The target was a PD-(D/E)XK nuclease family protein from Amycolatopsis.

Target sequence: MTAGTAATADAITGLLTGYTFTWTNEGELAGQLAAVLSAAGIDVRREARLGPRCRIDLLTGRVGIEVKVKGTAEDVARQLQRYAATGAVDELVLATTRAAHRDMPAELGGVPVTVAYLVHLA

Starting antibody Fv, with the heavy chain (HC) and light chain (LC) each numbered sequentially: VH: QVQLQQPGAEVVKPGASVRLSCKASGYTLTSPWMNWVKQRPGQGLEWIGNINLRDGVTNHNEKFKSKATLTADTSSSTAYMQLSSLTSDDSAVYYCARPYRGPRGFPYWGQGTTLTVSS VL: DVQMTQSPASLSVSVGETVTITCRASENIGNSLAWYQQKQGKSPQLLVYAASKLEAGVPSRFSGSGSGTQYSLKINSLQSEDFGSYYCQHDAYPPYTFGSGTKLEIK

Co-folded model of the target and the binder:
Amino acid sequence: MTAGTAATADAITGLLTGYTFTWTNEGELAGQLAAVLSAAGIDVRREARLGPRCRIDLLTGRVGIEVKVKGTAEDVARQLQRYAATGAVDELVLATTRAAHRDMPAELGGVPVTVAYLVHLA
Amino acid sequence: QVQLQQPGAEVVKPGASVRLSCKASGYTLTSPWMNWVKQRPGQGLEWIGNINLRDGVTNHNEKFKSKATLTADTSSSTAYMQLSSLTSDDSAVYYCARPYRGPRGFPYWGQGTTLTVSS
Amino acid sequence: DVQMTQSPASLSVSVGETVTITCRASENIGNSLAWYQQKQGKSPQLLVYAASKLEAGVPSRFSGSGSGTQYSLKINSLQSEDFGSYYCQHDAYPPYTFGSGTKLEIK
Repeated sequence: MTAGTAATADAITGLLTGYTFTWTNEGELAGQLAAVLSAAGIDVRREARLGPRCRIDLLTGRVGIEVKVKGTAEDVARQLQRYAATGAVDELVLATTRAAHRDMPAELGGVPVTVAYLVHLA
Repeated sequence: QVQLQQPGAEVVKPGASVRLSCKASGYTLTSPWMNWVKQRPGQGLEWIGNINLRDGVTNHNEKFKSKATLTADTSSSTAYMQLSSLTSDDSAVYYCARPYRGPRGFPYWGQGTTLTVSS
Repeated sequence: DVQMTQSPASLSVSVGETVTITCRASENIGNSLAWYQQKQGKSPQLLVYAASKLEAGVPSRFSGSGSGTQYSLKINSLQSEDFGSYYCQHDAYPPYTFGSGTKLEIK
């Protein structure tokens, strides 16, 4: 194992976008993403705390992953900015099924943001 | 290779202010967060706060919020900590420390600046 | 805020003995715990991250364990270079507080 080198946001995005998914809700989709990451040897925590009143869907090392199946781009950006401000993450991945979210700013609150656009199976 | 450069020592008078610096160098895959840690002689480590070197956002241990002001020069990857209204309780070694992208913990530490507050 | 309680404050032991240092977190922090060694006059050095993973170059006689709120650092077959101070730190989210430390001295 290469010590001190964990999966980057780009590596995570590349991995996740190589799959198609089925889901009925965000929790189910987050579970599938966690399974894909775990199968690739990436240690991931679900519903990880970033602060006393702040949780993110998935966390690996200092890369936070938020899963979205709905919501406006503006609301998602505000949420990601709150995560960025916590000091608990170095990078954020927005794993989204919404094409409207693809225009997310590449940086929020001094933290790089990468969009993993997820597609449905058939 | 990540390096954190700090001046070795500062001597100041009570009541004054001082600005301590920590310059980061190395490859671009490190965390944007710079952490500050205090250690009084013979005492333990206390986390003071951190600052994001990209946009200047800060988090503080509440104990130090009025004592320490954290700033950064994003163009030079340099963090600064200003300590105000200095007393003998502020005499300590001050470290900067930085997490690595990926694994948690602080693998990178500066050598520390020894601050002496003396009349 | 998460508070860390570390024990013991000091230990006086001989080379070759096995040492265990403990930390308790005031809330569940999962595996978000690190251990540091500090030699007198030097910066702290990371020993363990993610509660149980050894930093590169750390001898295998060091091991970390625990989860939730209870954590231990174990040093098997103590060597003379292992004397110094040891600190735990949670790194779940700021403030990233440290335990009070354990001073390990030669008997």

All structures and changes in binding described here were predicted, and none was measured.

## HC R101W and G102P

The starting design served as the first template, the best design so far. In CDR-H3, HC R101 lay against target E91 and formed a salt bridge with it, while HC G102 made a main-chain hydrogen bond with target R62. Together, R101W and G102P were predicted to destabilize the complex greatly.

No reliable binding mode emerged. Tryptophan lacks the charge for a salt bridge, and proline restricts the backbone and has no amide hydrogen to donate, so either change could have been responsible.

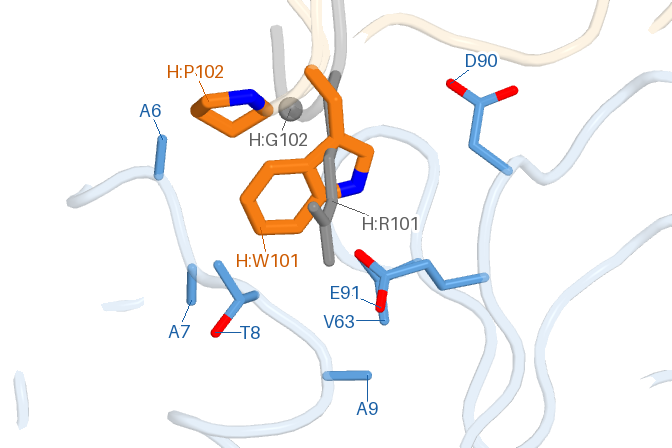
HC R101W and G102P near target V63, D90 and E91, with old side chains in gray, new ones in orange and target residues in blue. In every panel, a dashed line is a polar contact in that particular model; the discussion ignores those that don't recur across predictions.

## HC N59A

HC N59, in CDR-H2, hydrogen-bonded to the backbone of A85 in a target helix. The N59A variant was a much weaker predicted binder than the template.

It could not be placed on the target with confidence. Alanine has no side-chain amide, which suggested that this polar link to the helix helped to position the antibody.

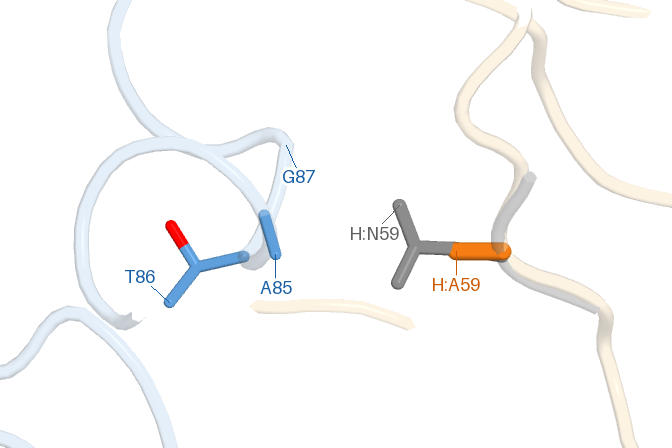
HC N59A, overlaid on the template's pose, beside target A85, T86 and G87.

## HC R54V and R104Y

HC R54, in CDR-H2, rested on target G110 and P112. HC R104, in CDR-H3, lay against target G61 and R62 and hydrogen-bonded to the G61 and A88 backbones, with its charge near those of R45 and R62. Here R54V and R104Y sharply lowered computed binding.

The pose became uncertain. Valine may have been too short to replace R54, or the tyrosine ring may have fitted poorly, outweighing any relief of charge repulsion.

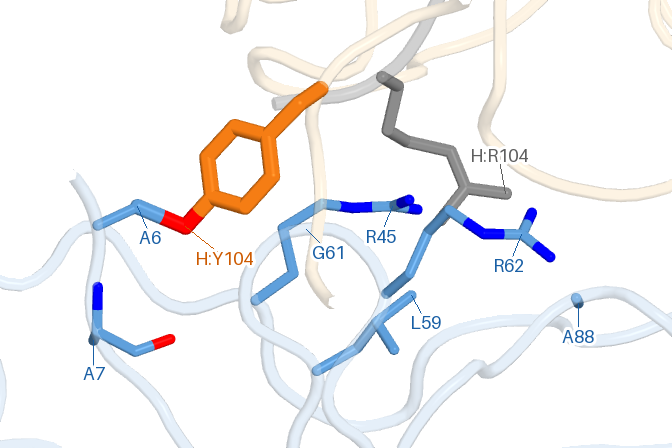
HC R104Y among target R45, G61, R62 and A88.

## HC P103L and LC Y96F

HC P103, in CDR-H3, touched target G4, and LC Y96, in CDR-L3, hydrogen-bonded to the backbone of target G87. In the model, P103L with Y96F greatly stabilized the complex, and this variant became the template.

The leucine extended along target G4, T5 and A6, while the phenylalanine only grazed R62 and G87. HC G102 gained a backbone hydrogen bond to target D90, and LC S32 lost its bond to target R45. Wider nonpolar contact and a less constrained loop could explain the gain, although neither change was tested alone.

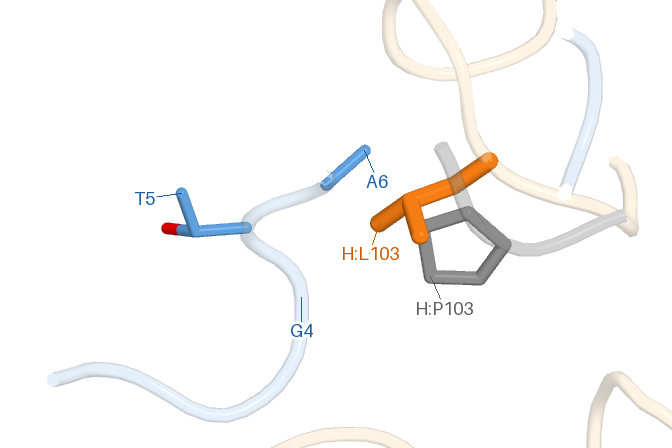
HC P103L beside target G4, T5 and A6.

## LC A92E

LC A92, in CDR-L3, made only glancing contact with target R49 and A88. The A92E variant was predicted to bind more strongly than the template and replaced it.

The glutamate lay against target R49 and formed salt bridges with R45 and R49. The gain probably came from placing a negative charge within reach of a basic patch that alanine had left largely unused.

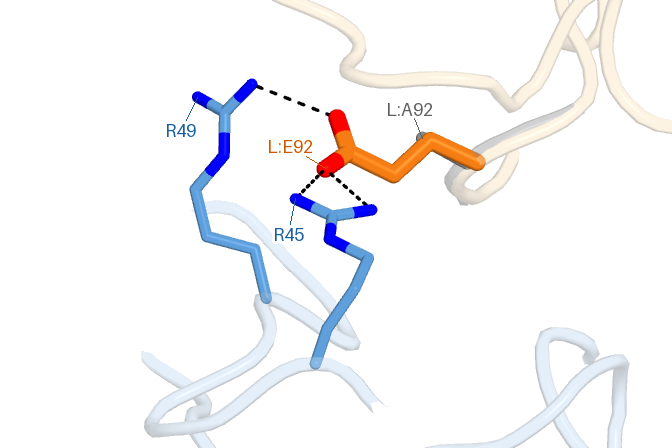
LC A92E with target R45 and R49.

## HC S31R and R101M

HC S31, in CDR-H1, hydrogen-bonded to target D90, and HC R101 still paired with target E91. Here S31R and R101M lowered predicted binding by a wide margin.

The new arginine took over the salt bridge to E91, while the methionine merely brushed target A6. HC N52 gained a bond to the target G109 backbone, but both HC S31 and G102 lost their bonds to D90. Supplying the charge from another loop apparently could not replace the original network.

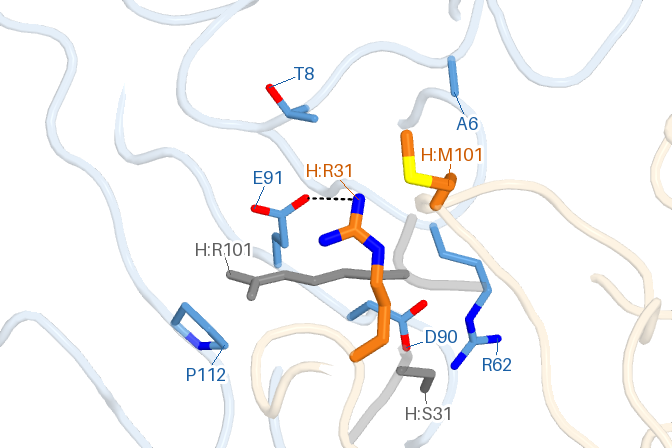
HC S31R and R101M near target A6, D90 and E91.

## LC P94L

LC P94, in CDR-L3, sat against target G87. P94L was computed to destabilize the complex severely.

Leucine kept that contact, but others disappeared: HC W33 with target A85, HC N59 with the target T86 backbone, and LC Y93 with target P52. The compact, rigid proline may have held the loop in a shape that let both chains seat properly.

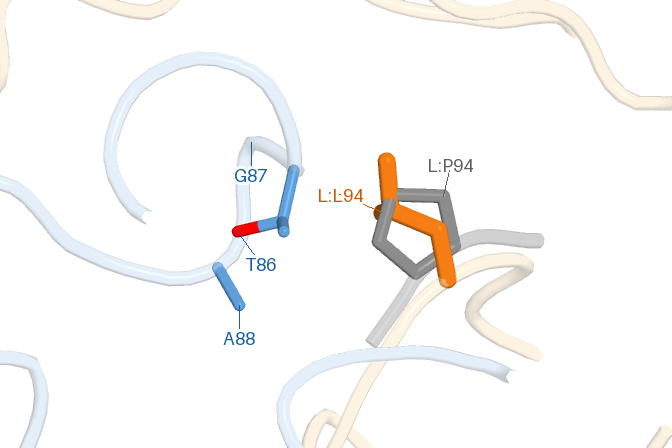
LC P94L beside target T86, G87 and A88.

## HC V57I

HC V57, in CDR-H2, made nonpolar contact with target A85. The V57I variant differed little from the template in predicted binding and was not kept.

Isoleucine touched the same alanine, and its extra carbon seemingly found nothing useful to cover.

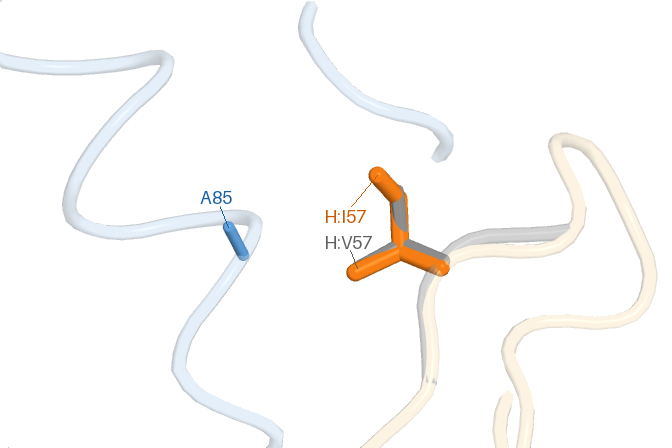
HC V57I with target A85.

## HC G102Y and LC F96W

The backbone of HC G102 bonded to target R62 and D90, while LC F96 lightly touched target R62 and G87. Here G102Y and F96W markedly lowered modelled binding.

The tyrosine kept the R62 bond and reached target T8, V63 and E91, and the tryptophan lay against G87 and A88. However, the D90 bond vanished, HC N52 lost its hold on target G110, and HC R101 no longer packed against E91. One or both larger side chains probably gained contacts by displacing more valuable ones.

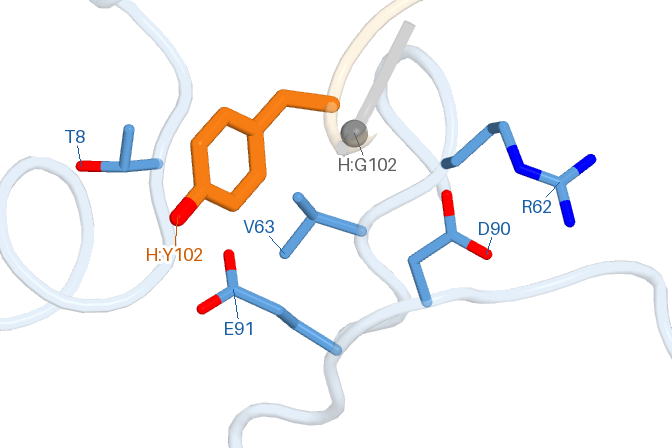
HC G102Y among target T8, R62, V63, D90 and E91.

## LC S32A

LC S32, in CDR-L1, by now only skimmed target R45. S32A stabilized the predicted complex and was carried into the template.

The alanine made no lasting contact, and HC N59 lost a bond to the target T86 backbone, so the contacts did not explain the gain. Removing a poorly satisfied hydroxyl was one possible reason.

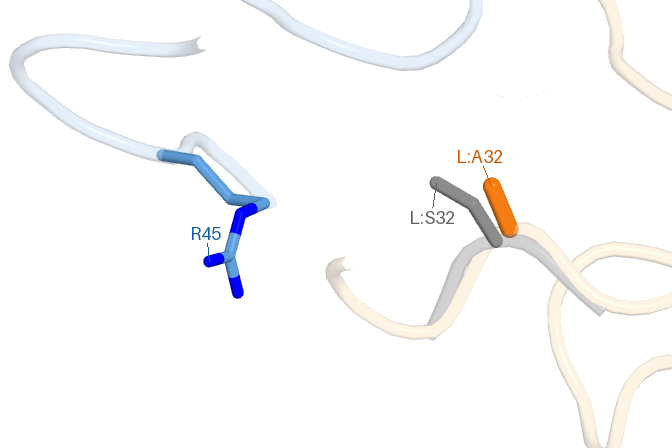
LC S32A near target R45.

## HC W33F and G102N

HC W33, in CDR-H1, covered target A85 and G87 and hydrogen-bonded to the V89 backbone. HC G102 remained bonded to target R62 and D90. The variant with W33F and G102N was predicted to be a far weaker binder than the template.

Phenylalanine, which is smaller and lacks the indole NH, retained only the G87 contact. The asparagine kept the backbone bonds, touched V63 and E91 and hydrogen-bonded to E91, and HC R54 gained a bond to the target G110 backbone. Yet packing was lost between HC N52 and G110, HC R101 and E91, and LC E92 and R49. Loss of the indole, crowding at HC 102, or both could have been the cause.

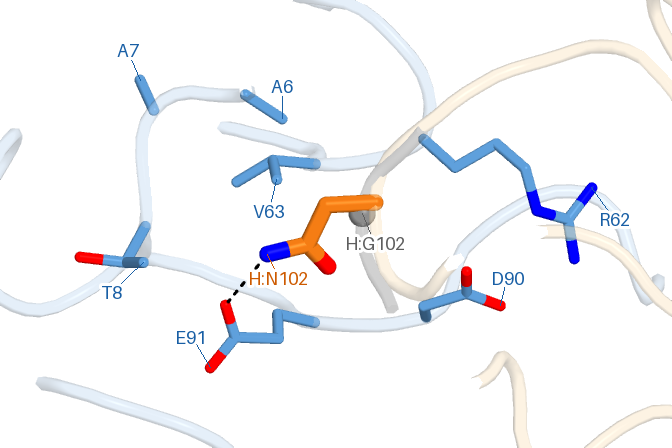
HC G102N among target R62, V63, D90 and E91.

## HC D55E

HC D55, in CDR-H2, lay against target G109 and G110 and hydrogen-bonded to the G110 backbone. Here D55E kept computed binding about steady, and the template was retained.

Glutamate bonded to the backbones of both glycines but packed only on G109, to which HC N52 also gained a bond. The longer, more flexible side chain seemed to trade one workable arrangement for another.

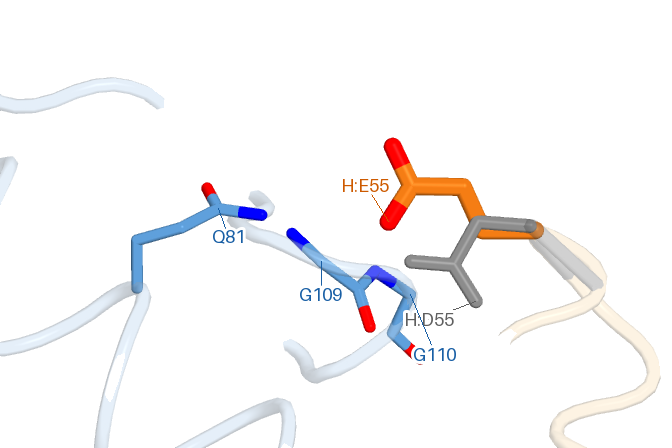
HC D55E beside target G109 and G110.

## LC Y93D

LC Y93, in CDR-L3, spread across target R49, L50, G51 and P52. Y93D was predicted to destabilize the complex greatly.

No dependable pose was found. Although an acid had helped at neighboring LC 92, a short carboxylate here presumably could not replace the broad surface of the aromatic ring.

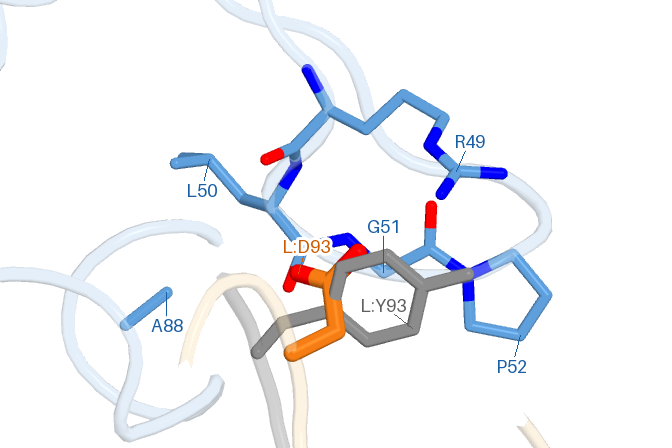
LC Y93D, overlaid on the template's pose, beside target R49, L50, G51 and P52.

## HC R104N

HC R104 touched target G61 and bonded to its backbone, close to the like charge of target R62. The R104N variant roughly matched the template in predicted binding and was not adopted.

Asparagine still touched G61, and HC R101 gained contact with target P112. Reduced repulsion may have offset the lost hydrogen bond. Arginine was thus dispensable here, though this did not settle whether R54V or R104Y had caused the earlier loss.

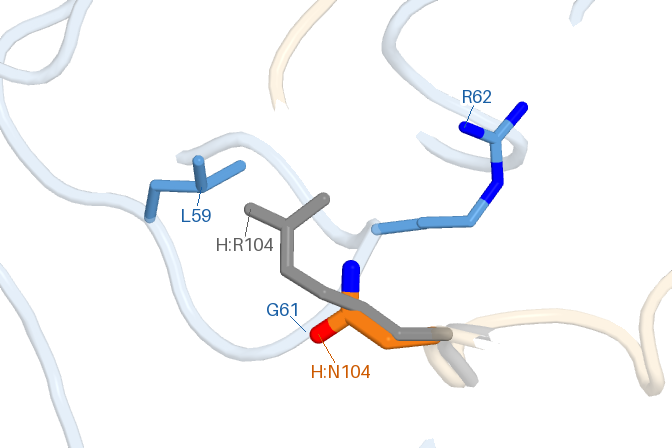
HC R104N near target L59, G61 and R62.

## The final design and the target's preferences

The best design combined HC P103L with LC S32A, A92E and Y96F. It had a confidently modelled interface and was predicted to bind far better than the starting antibody.

Final sequence: VH: QVQLQQPGAEVVKPGASVRLSCKASGYTLTSPWMNWVKQRPGQGLEWIGNINLRDGVTNHNEKFKSKATLTADTSSSTAYMQLSSLTSDDSAVYYCARPYRGLRGFPYWGQGTTLTVSS VL: DVQMTQSPASLSVSVGETVTITCRASENIGNALAWYQQKQGKSPQLLVYAASKLEAGVPSRFSGSGSGTQYSLKINSLQSEDFGSYYCQHDEYPPFTFGSGTKLEIK

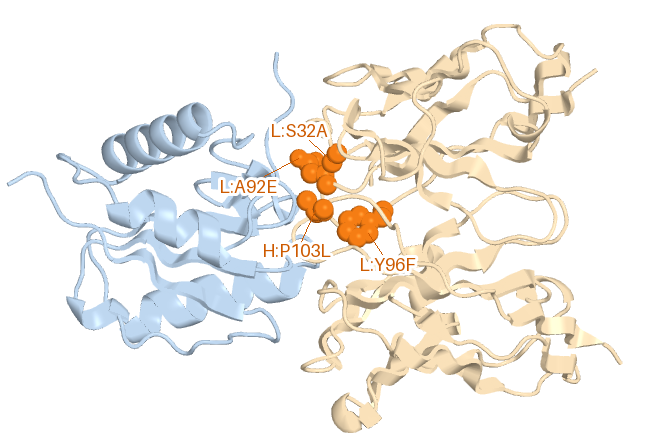
The final complex, with the target in pale blue, the antibody in pale orange and side chains that differ from the start as orange spheres.

The predictions favored an acid at LC 92 facing target R49, an aromatic ring at LC 93 across R49 to P52, proline at LC 94 against G87, and an amide at HC 59 reaching the A85 backbone. Alanine was preferred to serine at LC 32. Single changes supported each of these choices.

Evidence from paired changes was less specific. It favored leucine at HC 103, near target A6, together with phenylalanine at LC 96. It also favored keeping HC W33 against target A85, G87 and V89, HC R54 by P112, and the network of HC S31, R101 and G102 around D90 and E91. Conservative changes at HC 55 and 57, and asparagine at HC 104, were tolerated without benefit.

The predictions argued against giving up the ring at LC 93, the proline at LC 94 or the amide at HC 59. They also cautioned against replacing the glycine at HC 102, where added contacts came with the loss of established ones.